# Mutating an antibody Fv against a DUF3168 protein

The target is a DUF3168 domain-containing protein: MLPIAPMPDVELVAIDLLAEVLDDSVTVGSEWPEDLAQHLPVVAVSLGPSGGSAIKAVTANRGLDIDVLAPTKGEARDLAALVSAHLIAAQGTKRPGAQIYGVDETSFIWLPDPVTNIPRYVLVMSMVVRPA

The starting Fv, numbered sequentially along each chain: VH: QVQLQQSDAELVKPGASVKISCKASGYTFTSRSIHWVKQKPEQGLEWIGYINFKKGRTKYNEKFKGKATLTADKSSSTAYMQLNSLTSEDSAVYFCKMSKHNYWGQGTTLTVSS VL: DIVMTQSQKFMSTSLGNRVSVTCKASQNVGRLLAWFQQKPGQSPKTLIYSALRRASGVPDRFTGSGSGTDFTLTINNVQSEDLAEYFCQQTHLPPRTFGGGTKLEIK

Backbone model:
Amino acid sequence: MLPIAPMPDVELVAIDLLAEVLDDSVTVGSEWPEDLAQHLPVVAVSLGPSGGSAIKAVTANRGLDIDVLAPTKGEARDLAALVSAHLIAAQGTKRPGAQIYGVDETSFIWLPDPVTNIPRYVLVMSMVVRPA
Amino acid sequence: QVQLQQSDAELVKPGASVKISCKASGYTFTSRSIHWVKQKPEQGLEWIGYINFKKGRTKYNEKFKGKATLTADKSSSTAYMQLNSLTSEDSAVYFCKMSKHNYWGQGTTLTVSS
Amino acid sequence: DIVMTQSQKFMSTSLGNRVSVTCKASQNVGRLLAWFQQKPGQSPKTLIYSALRRASGVPDRFTGSGSGTDFTLTINNVQSEDLAEYFCQQTHLPPRTFGGGTKLEIK
Repeated sequence: MLPIAPMPDVELVAIDLLAEVLDDSVTVGSEWPEDLAQHLPVVAVSLGPSGGSAIKAVTANRGLDIDVLAPTKGEARDLAALVSAHLIAAQGTKRPGAQIYGVDETSFIWLPDPVTNIPRYVLVMSMVVRPA
Repeated sequence: QVQLQQSDAELVKPGASVKISCKASGYTFTSRSIHWVKQKPEQGLEWIGYINFKKGRTKYNEKFKGKATLTADKSSSTAYMQLNSLTSEDSAVYFCKMSKHNYWGQGTTLTVSS
Repeated sequence: DIVMTQSQKFMSTSLGNRVSVTCKASQNVGRLLAWFQQKPGQSPKTLIYSALRRASGVPDRFTGSGSGTDFTLTINNVQSEDLAEYFCQQTHLPPRTFGGGTKLEIK
């Protein structure tokens, strides 16, 4: 057991995966871009509050909070469903630096941005990973 | 086998317009975007913009708004870039590129002669 | 716009050596970065996408590393056919800007 292998950055893993599978017209990142309306649709991925859990110190269970913003409610909903489906489909796969064991959708909520009224769905996903 | 075939080289006069085509074959494009890239001789690459076939959505580099217009014909799997009000600064090789994977067109050389 | 900087325009090496081409982004792009190879008179060819992943048909002596703002393309065991110009491109935000390029010469 020679090299120390920190748990993967699931935020980066999810962003990379989503950018690969989603159309290039979708902005994927860890933050909302400046000039949000000009970059719609947007998928912003951040670590959620469920981090730090480990099964036998081999795996980590990480929460992901995902904002899905689009010009219309229907577009935001359809994109959010697609994002969730792609993340769930990644269970059992290996990505650079990470083995993904399980992915679950724990929340799927209509939550328009209160300041701009830009349509937004919010996903909460859980992901179980180990270093690979 | 995916292939992007671009239209032939063009020699045009200043002030004219040209329309460069990029025909894709060997794959279904409904969820794909075509990107356009400019390369002047012995210079770097500049991203012009993309067009998405499914929704017709376009995005342009601000430097090329008004200069380039991107369109697509879904039934023929062909993307087009029209360049307007041509000047010598528009002389370059123009590439199309499919969004994902390693598929680039062969390039279309545009020469704007005074 | 996100500025992509390749600080070395020219690099020279010998067959069999290891060479590293660097690329710096003016802001965090995560792993949303691609590397391209362009040989004289040819179209660019995608070598690496998503910072770390080799495109189909690319020899395993080409590797990508980095995330955030600092990225490296490493060519191990340099071959004569690796004579080319190498470009990075960020794919995070439009405009999807390219680095200025690095020309690799082989002695």

All structures and binding effects described here are computed, and none come from measurement.

1. VL L32, in CDR-L1, rests against the target's I15. What would you expect VL L32V to do to binding? Probably weaken it greatly. The model can no longer place the antibody with confidence, so there are no new contacts to read. Valine is shorter and branches next to the backbone, and may simply fail to reach the target helix. The starting design remains the incumbent, our best so far.

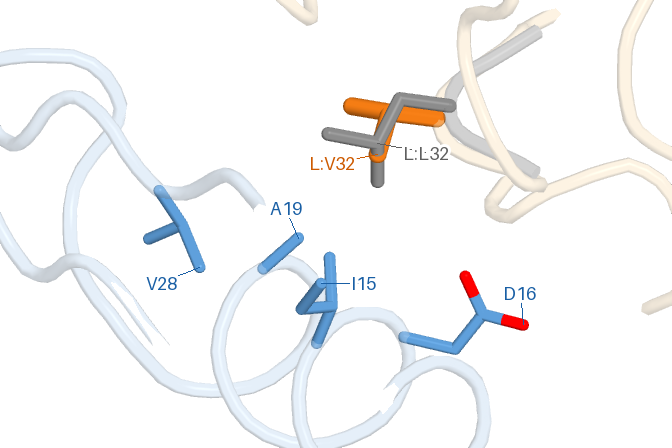
VL L32V beside target I15, D16, A19 and V28, with the old side chain gray, the new one orange and target residues blue. Dashes in these pictures mark polar contacts in a single prediction; the text goes by what most predictions agree on, which may be fewer bonds.

2. Besides VL L32 on target I15, VL L52 leans on target P96, and VL R96 forms a salt bridge and a backbone hydrogen bond with target D24. What is the net effect of VL L32R + L52H + R96K? A large predicted loss, with no reliable binding geometry. Two hydrophobic contacts are replaced, and lysine keeps arginine's charge without its broad hydrogen-bonding head. Any of these could be responsible, and none is kept.

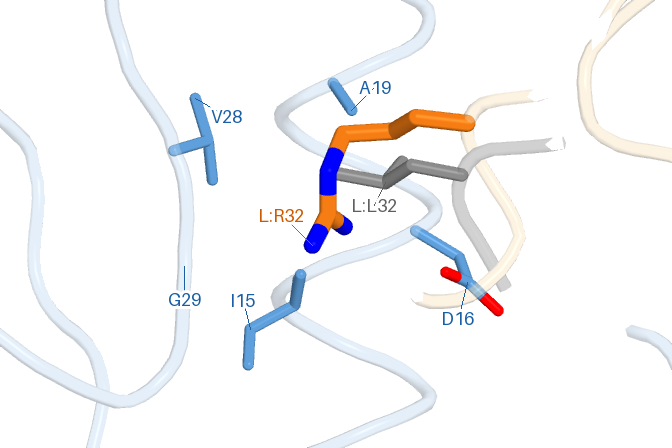
VL L32R with target I15, D16, A19, V28 and G29.

3. In CDR-H3, VH S99 grazes target D24, while VH K100 pairs with that aspartate's charge and lies along target E20. VL L52 meets target P96. Would you expect VH S99T + VH K100Y + VL L52R to loosen the antibody's hold? Yes, the predicted hold is much looser, and the docking is uncertain. Removing a lysine from an acidic patch is a plausible cause, though the other mutations may contribute. The incumbent stays.

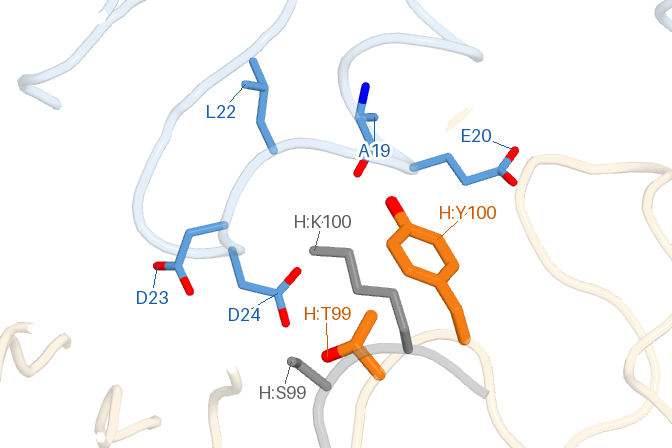
VH K100Y and S99T, laid onto the earlier design's pose, near target E20, D23 and D24.

4. VH R57 makes a salt bridge with target E75, VL S50 hydrogen-bonds to target D16, and VL P94 skims target H39. True or false: VH R57L + VL S50H + VL P94Q costs some binding. False; predicted binding is about the same. The salt bridge goes and the glutamine makes only faint contact, but the histidine keeps the bond to target D16 and spreads over A19 and E20. Gains and losses may cancel, and the incumbent is unchanged.

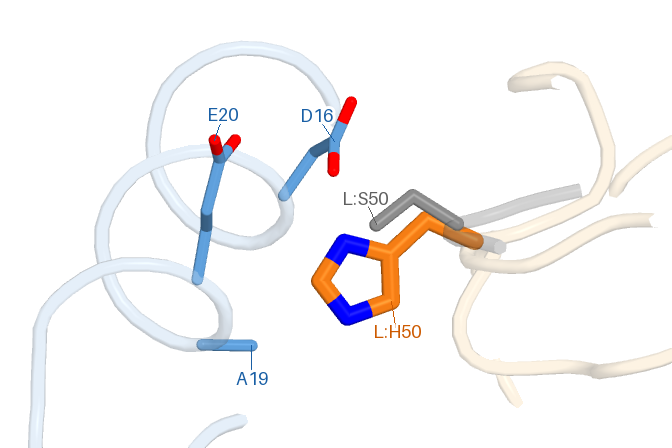
VL S50H against target D16, A19 and E20.

5. VL L32 still sits on target I15. What should VL L32Q do to the strength of binding? Probably strengthen it, and this variant becomes the incumbent. The glutamine lies against target A19 and hydrogen-bonds to the backbone of target V28, while neighboring VL R31 gains a salt bridge to target D16. The likely advantage is a side chain long enough to reach the strand, with a polar tip that leucine and valine lack.

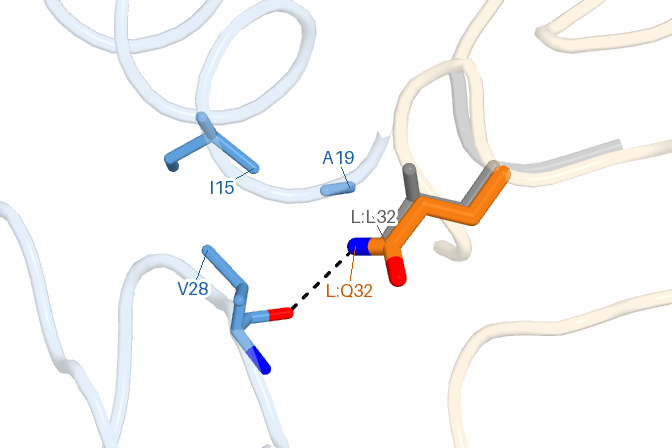
VL L32Q among target I15, A19 and V28.

6. VH S99 now contacts target D24, VL H92 hydrogen-bonds to the backbone of target V28, and VL P94 only brushes target H39. Where does VH S99G + VL H92F + VL P94I leave binding? With a net predicted gain, so all three are carried forward. The phenylalanine trades the hydrogen bond for contact with target G29. The isoleucine nestles against target Q38 and H39, and its backbone bonds to H39, plausibly through the amide hydrogen that proline lacks. The glycine hardly reaches target D24. Better CDR-L3 packing may explain the gain, but the credit cannot be divided.

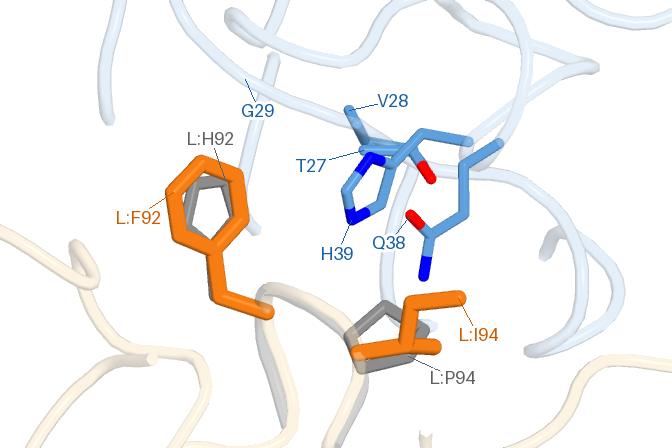
VL H92F and P94I with target T27, V28, G29, Q38 and H39.

7. VH S31 is at the fringe of target D23, VH Y50 covers target S25 and bonds to its backbone, and VL Q32 spans target A19 and V28. Will VH S31N + VH Y50T + VL Q32K loosen the grip? Yes, sharply in the prediction, and the incumbent stands. The asparagine remains peripheral and the lysine preserves the bond to target V28, but the threonine makes no lasting contact. The missing tyrosine is the visible suspect, although a charge at VL 32 could also be costly.

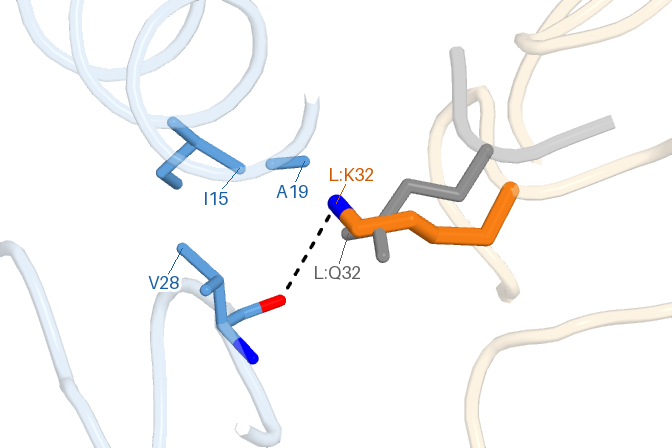
VL Q32K near target I15, A19 and V28.

8. VH N52 hydrogen-bonds to target D23 and S25, VL G30 scarcely meets target L12, and VL I94 contacts target Q38 and H39. True or false: VH N52Y + VL G30Y + VL I94L gives up some binding. False; predicted binding improves, making this the new incumbent. VL Y30 lies across target L12, I15, G29 and S30, hydrogen-bonding to both the backbone and side chain of S30. VH Y52 replaces hydrogen bonds with packing on the same residues, and VL L94 keeps hold of target H39. Filling the space beside the glycine looks important, though it is not tested alone.

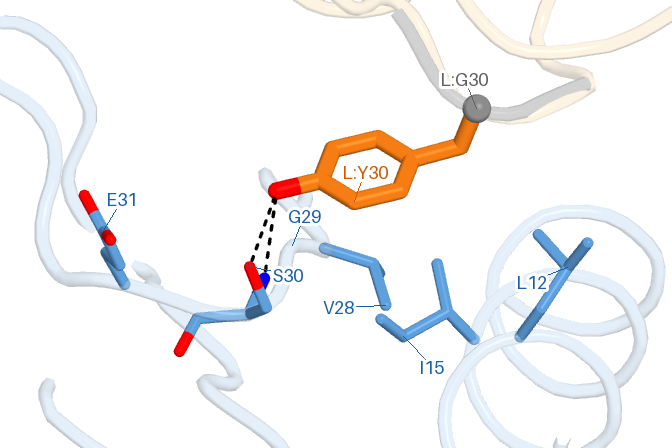
VL G30Y beside target L12, I15, G29 and S30.

9. VH S31 and the framework residue VL Y49 lightly touch target D23 and E20, respectively, while VL F92 now rests on target T27 and V28. What might VH S31H + VL Y49K + VL F92M do to binding? Probably weaken it, so we keep the incumbent. The histidine stays marginal, the lysine finds no stable partner, and the methionine only skims the strand. A flat ring may cover this surface better than a flexible chain, though losing the framework tyrosine could matter too.

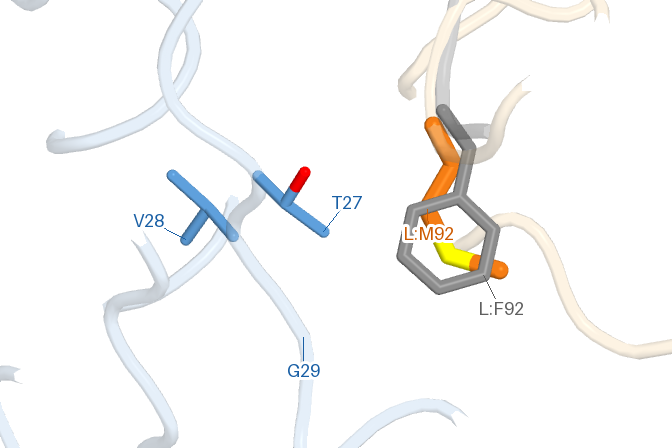
VL F92M over target T27, V28 and G29.

10. VH K59 lies along target Q38 and bonds to its backbone, while VH G99 and VL S50 make glancing contact with target D24 and E20. How does binding net out for VH K59W + VH G99N + VL S50H? As a predicted loss, and the variant is dropped. The asparagine bonds to target D23 and the histidine to the backbone of target A19, but the tryptophan largely loses target Q38. VH Y50, Y52 and K100 also shed contacts, suggesting that the bulkier residues disturb the surrounding fit.

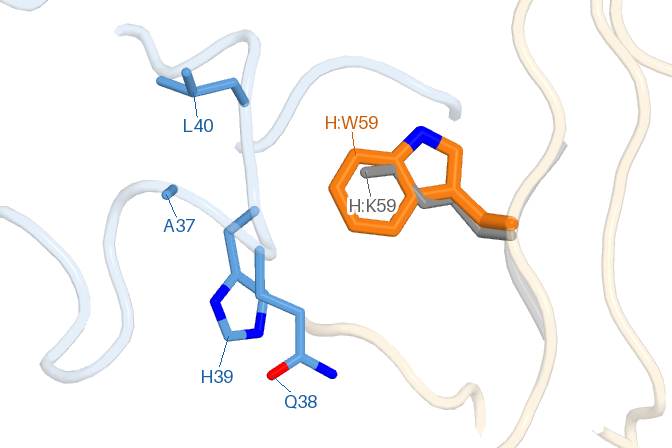
VH K59W near target A37, Q38, H39 and L40.

11. VH S31 borders target D23, VH Y50 holds target S25, and VL Y30 stretches from target L12 to S30. Would VH S31N + VH Y50R + VL Y30S relax the hold? Yes, the predicted hold loosens, and the incumbent remains. The asparagine changes little, and the arginine keeps contact with target S25 while adding a bond to the D24 backbone. The serine, however, barely reaches target L12 and I15. That lost coverage is the likeliest cause, consistent with step 8.

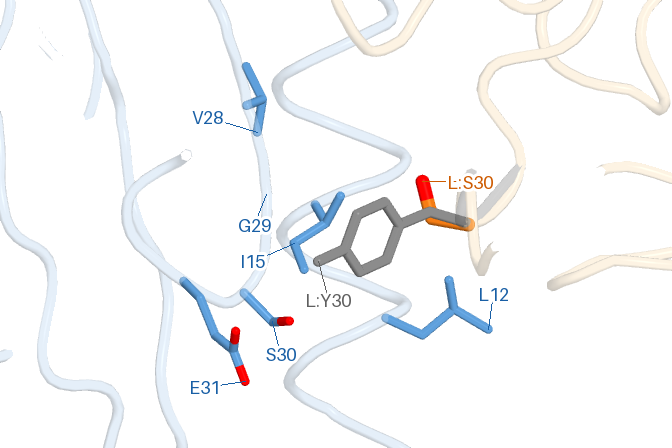
VL Y30S with target L12, I15, G29 and S30.

12. VL R53 forms a salt bridge with target E20 but also sits near the positive target R95. True or false: VL R53Q sacrifices binding. False; binding is predicted to be roughly retained. The glutamine only brushes target E20 and P96. Removing the charge ends both an attraction and a repulsion, which may offset each other. The incumbent keeps its arginine.

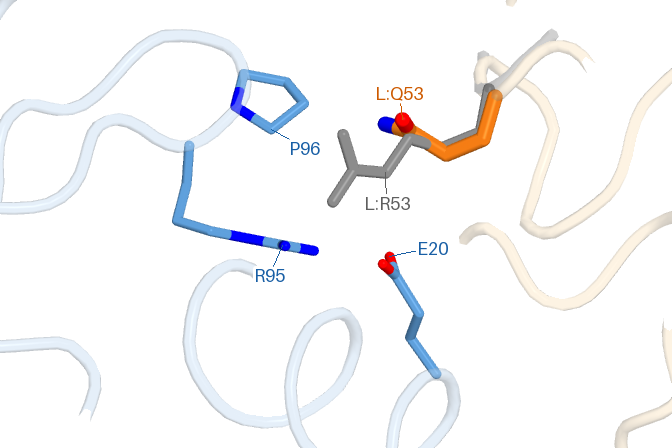
VL R53Q near target E20, R95 and P96.

13. VH S33 bonds to target D23 through both side chain and backbone, VH G99 sits at the edge of target D24, and VL L94 holds target H39. What do you expect from VH S33K + VH G99A + VL L94V? Probably far weaker binding, with no dependable model of the complex, so none is adopted. Lysine may seem a natural partner for aspartate, but it could be too long for a place where serine already reaches. The other mutations cannot be ruled out.

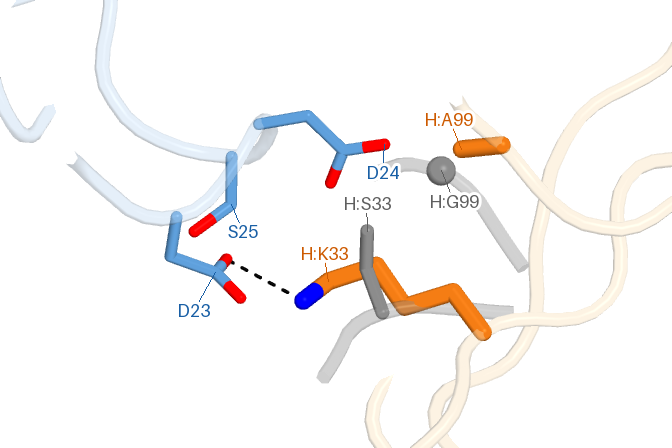
VH S33K and G99A by target D23, D24 and S25.

14. VH R32 grazes target D23, VH R57 touches target P41 and pairs with E75, and VL L94 contacts target H39. What is the overall effect of VH R32K + VH R57Y + VL L94I? Essentially none is predicted, and the incumbent stays. The tyrosine keeps the contact with target P41 and substitutes a hydrogen bond for the salt bridge, while the lysine and isoleucine behave like their predecessors. As in step 4, a charge at VH 57 appears dispensable.

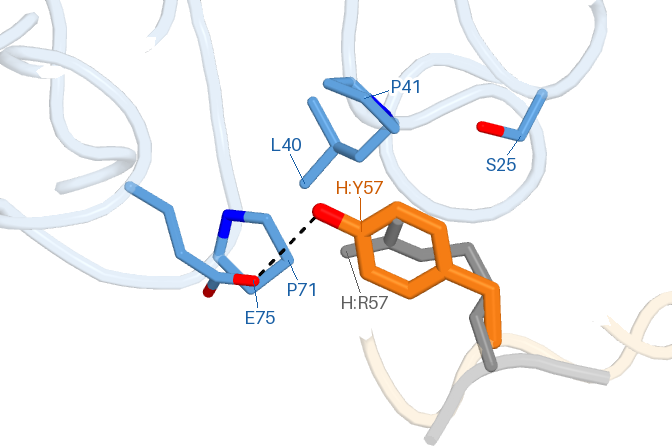
VH R57Y with target S25, P41 and E75.

The best design is the one from step 8, carrying VH N52Y + S99G and VL G30Y + L32Q + H92F + P94L. Its modelled interface is confident, and its predicted binding is far better than the starting design's.

Its sequence: VH: QVQLQQSDAELVKPGASVKISCKASGYTFTSRSIHWVKQKPEQGLEWIGYIYFKKGRTKYNEKFKGKATLTADKSSSTAYMQLNSLTSEDSAVYFCKMGKHNYWGQGTTLTVSS VL: DIVMTQSQKFMSTSLGNRVSVTCKASQNVYRQLAWFQQKPGQSPKTLIYSALRRASGVPDRFTGSGSGTDFTLTINNVQSEDLAEYFCQQTFLLPRTFGGGTKLEIK

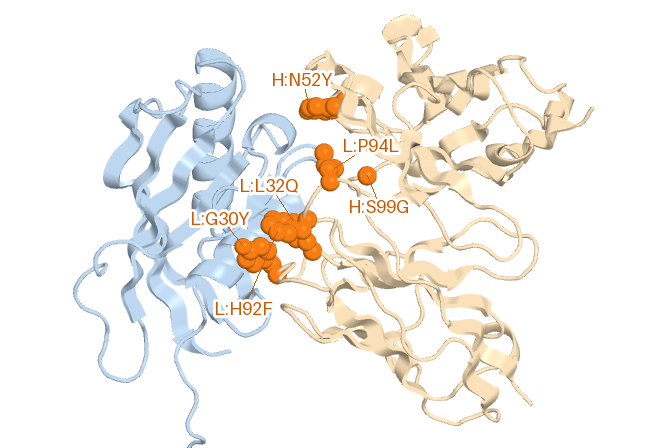
The final complex, with the target pale blue, the binder pale orange and side chains that differ from the start as orange spheres.

So what does this target want? The predictions favor broad coverage of its L12–A19 helix and T27–S30 stretch: tyrosine at VL 30, neutral glutamine reaching the backbone from VL 32, and phenylalanine at VL 92. Leucine or isoleucine at VL 94 suits target H39, and VL R31 supplies a charge for target D16.

Around the target's acidic E20–S25 segment, the favored design uses small residues at VH 33 and 99, tyrosines at VH 50 and 52, and hydrogen bonds from VH K100 and VL R96. VH K59 reaches the backbone of target Q38. The salt bridges from VH 57 and VL 53 seem more negotiable.

The clearest thing to avoid is shortening VL 32 to valine. The predictions also disfavor variants that shrink VL 30 or VH 50, put a positive charge at VL 32, enlarge VH 33, or replace VH K59 or K100 with an aromatic residue, although each of those warnings comes from mutations made in combination.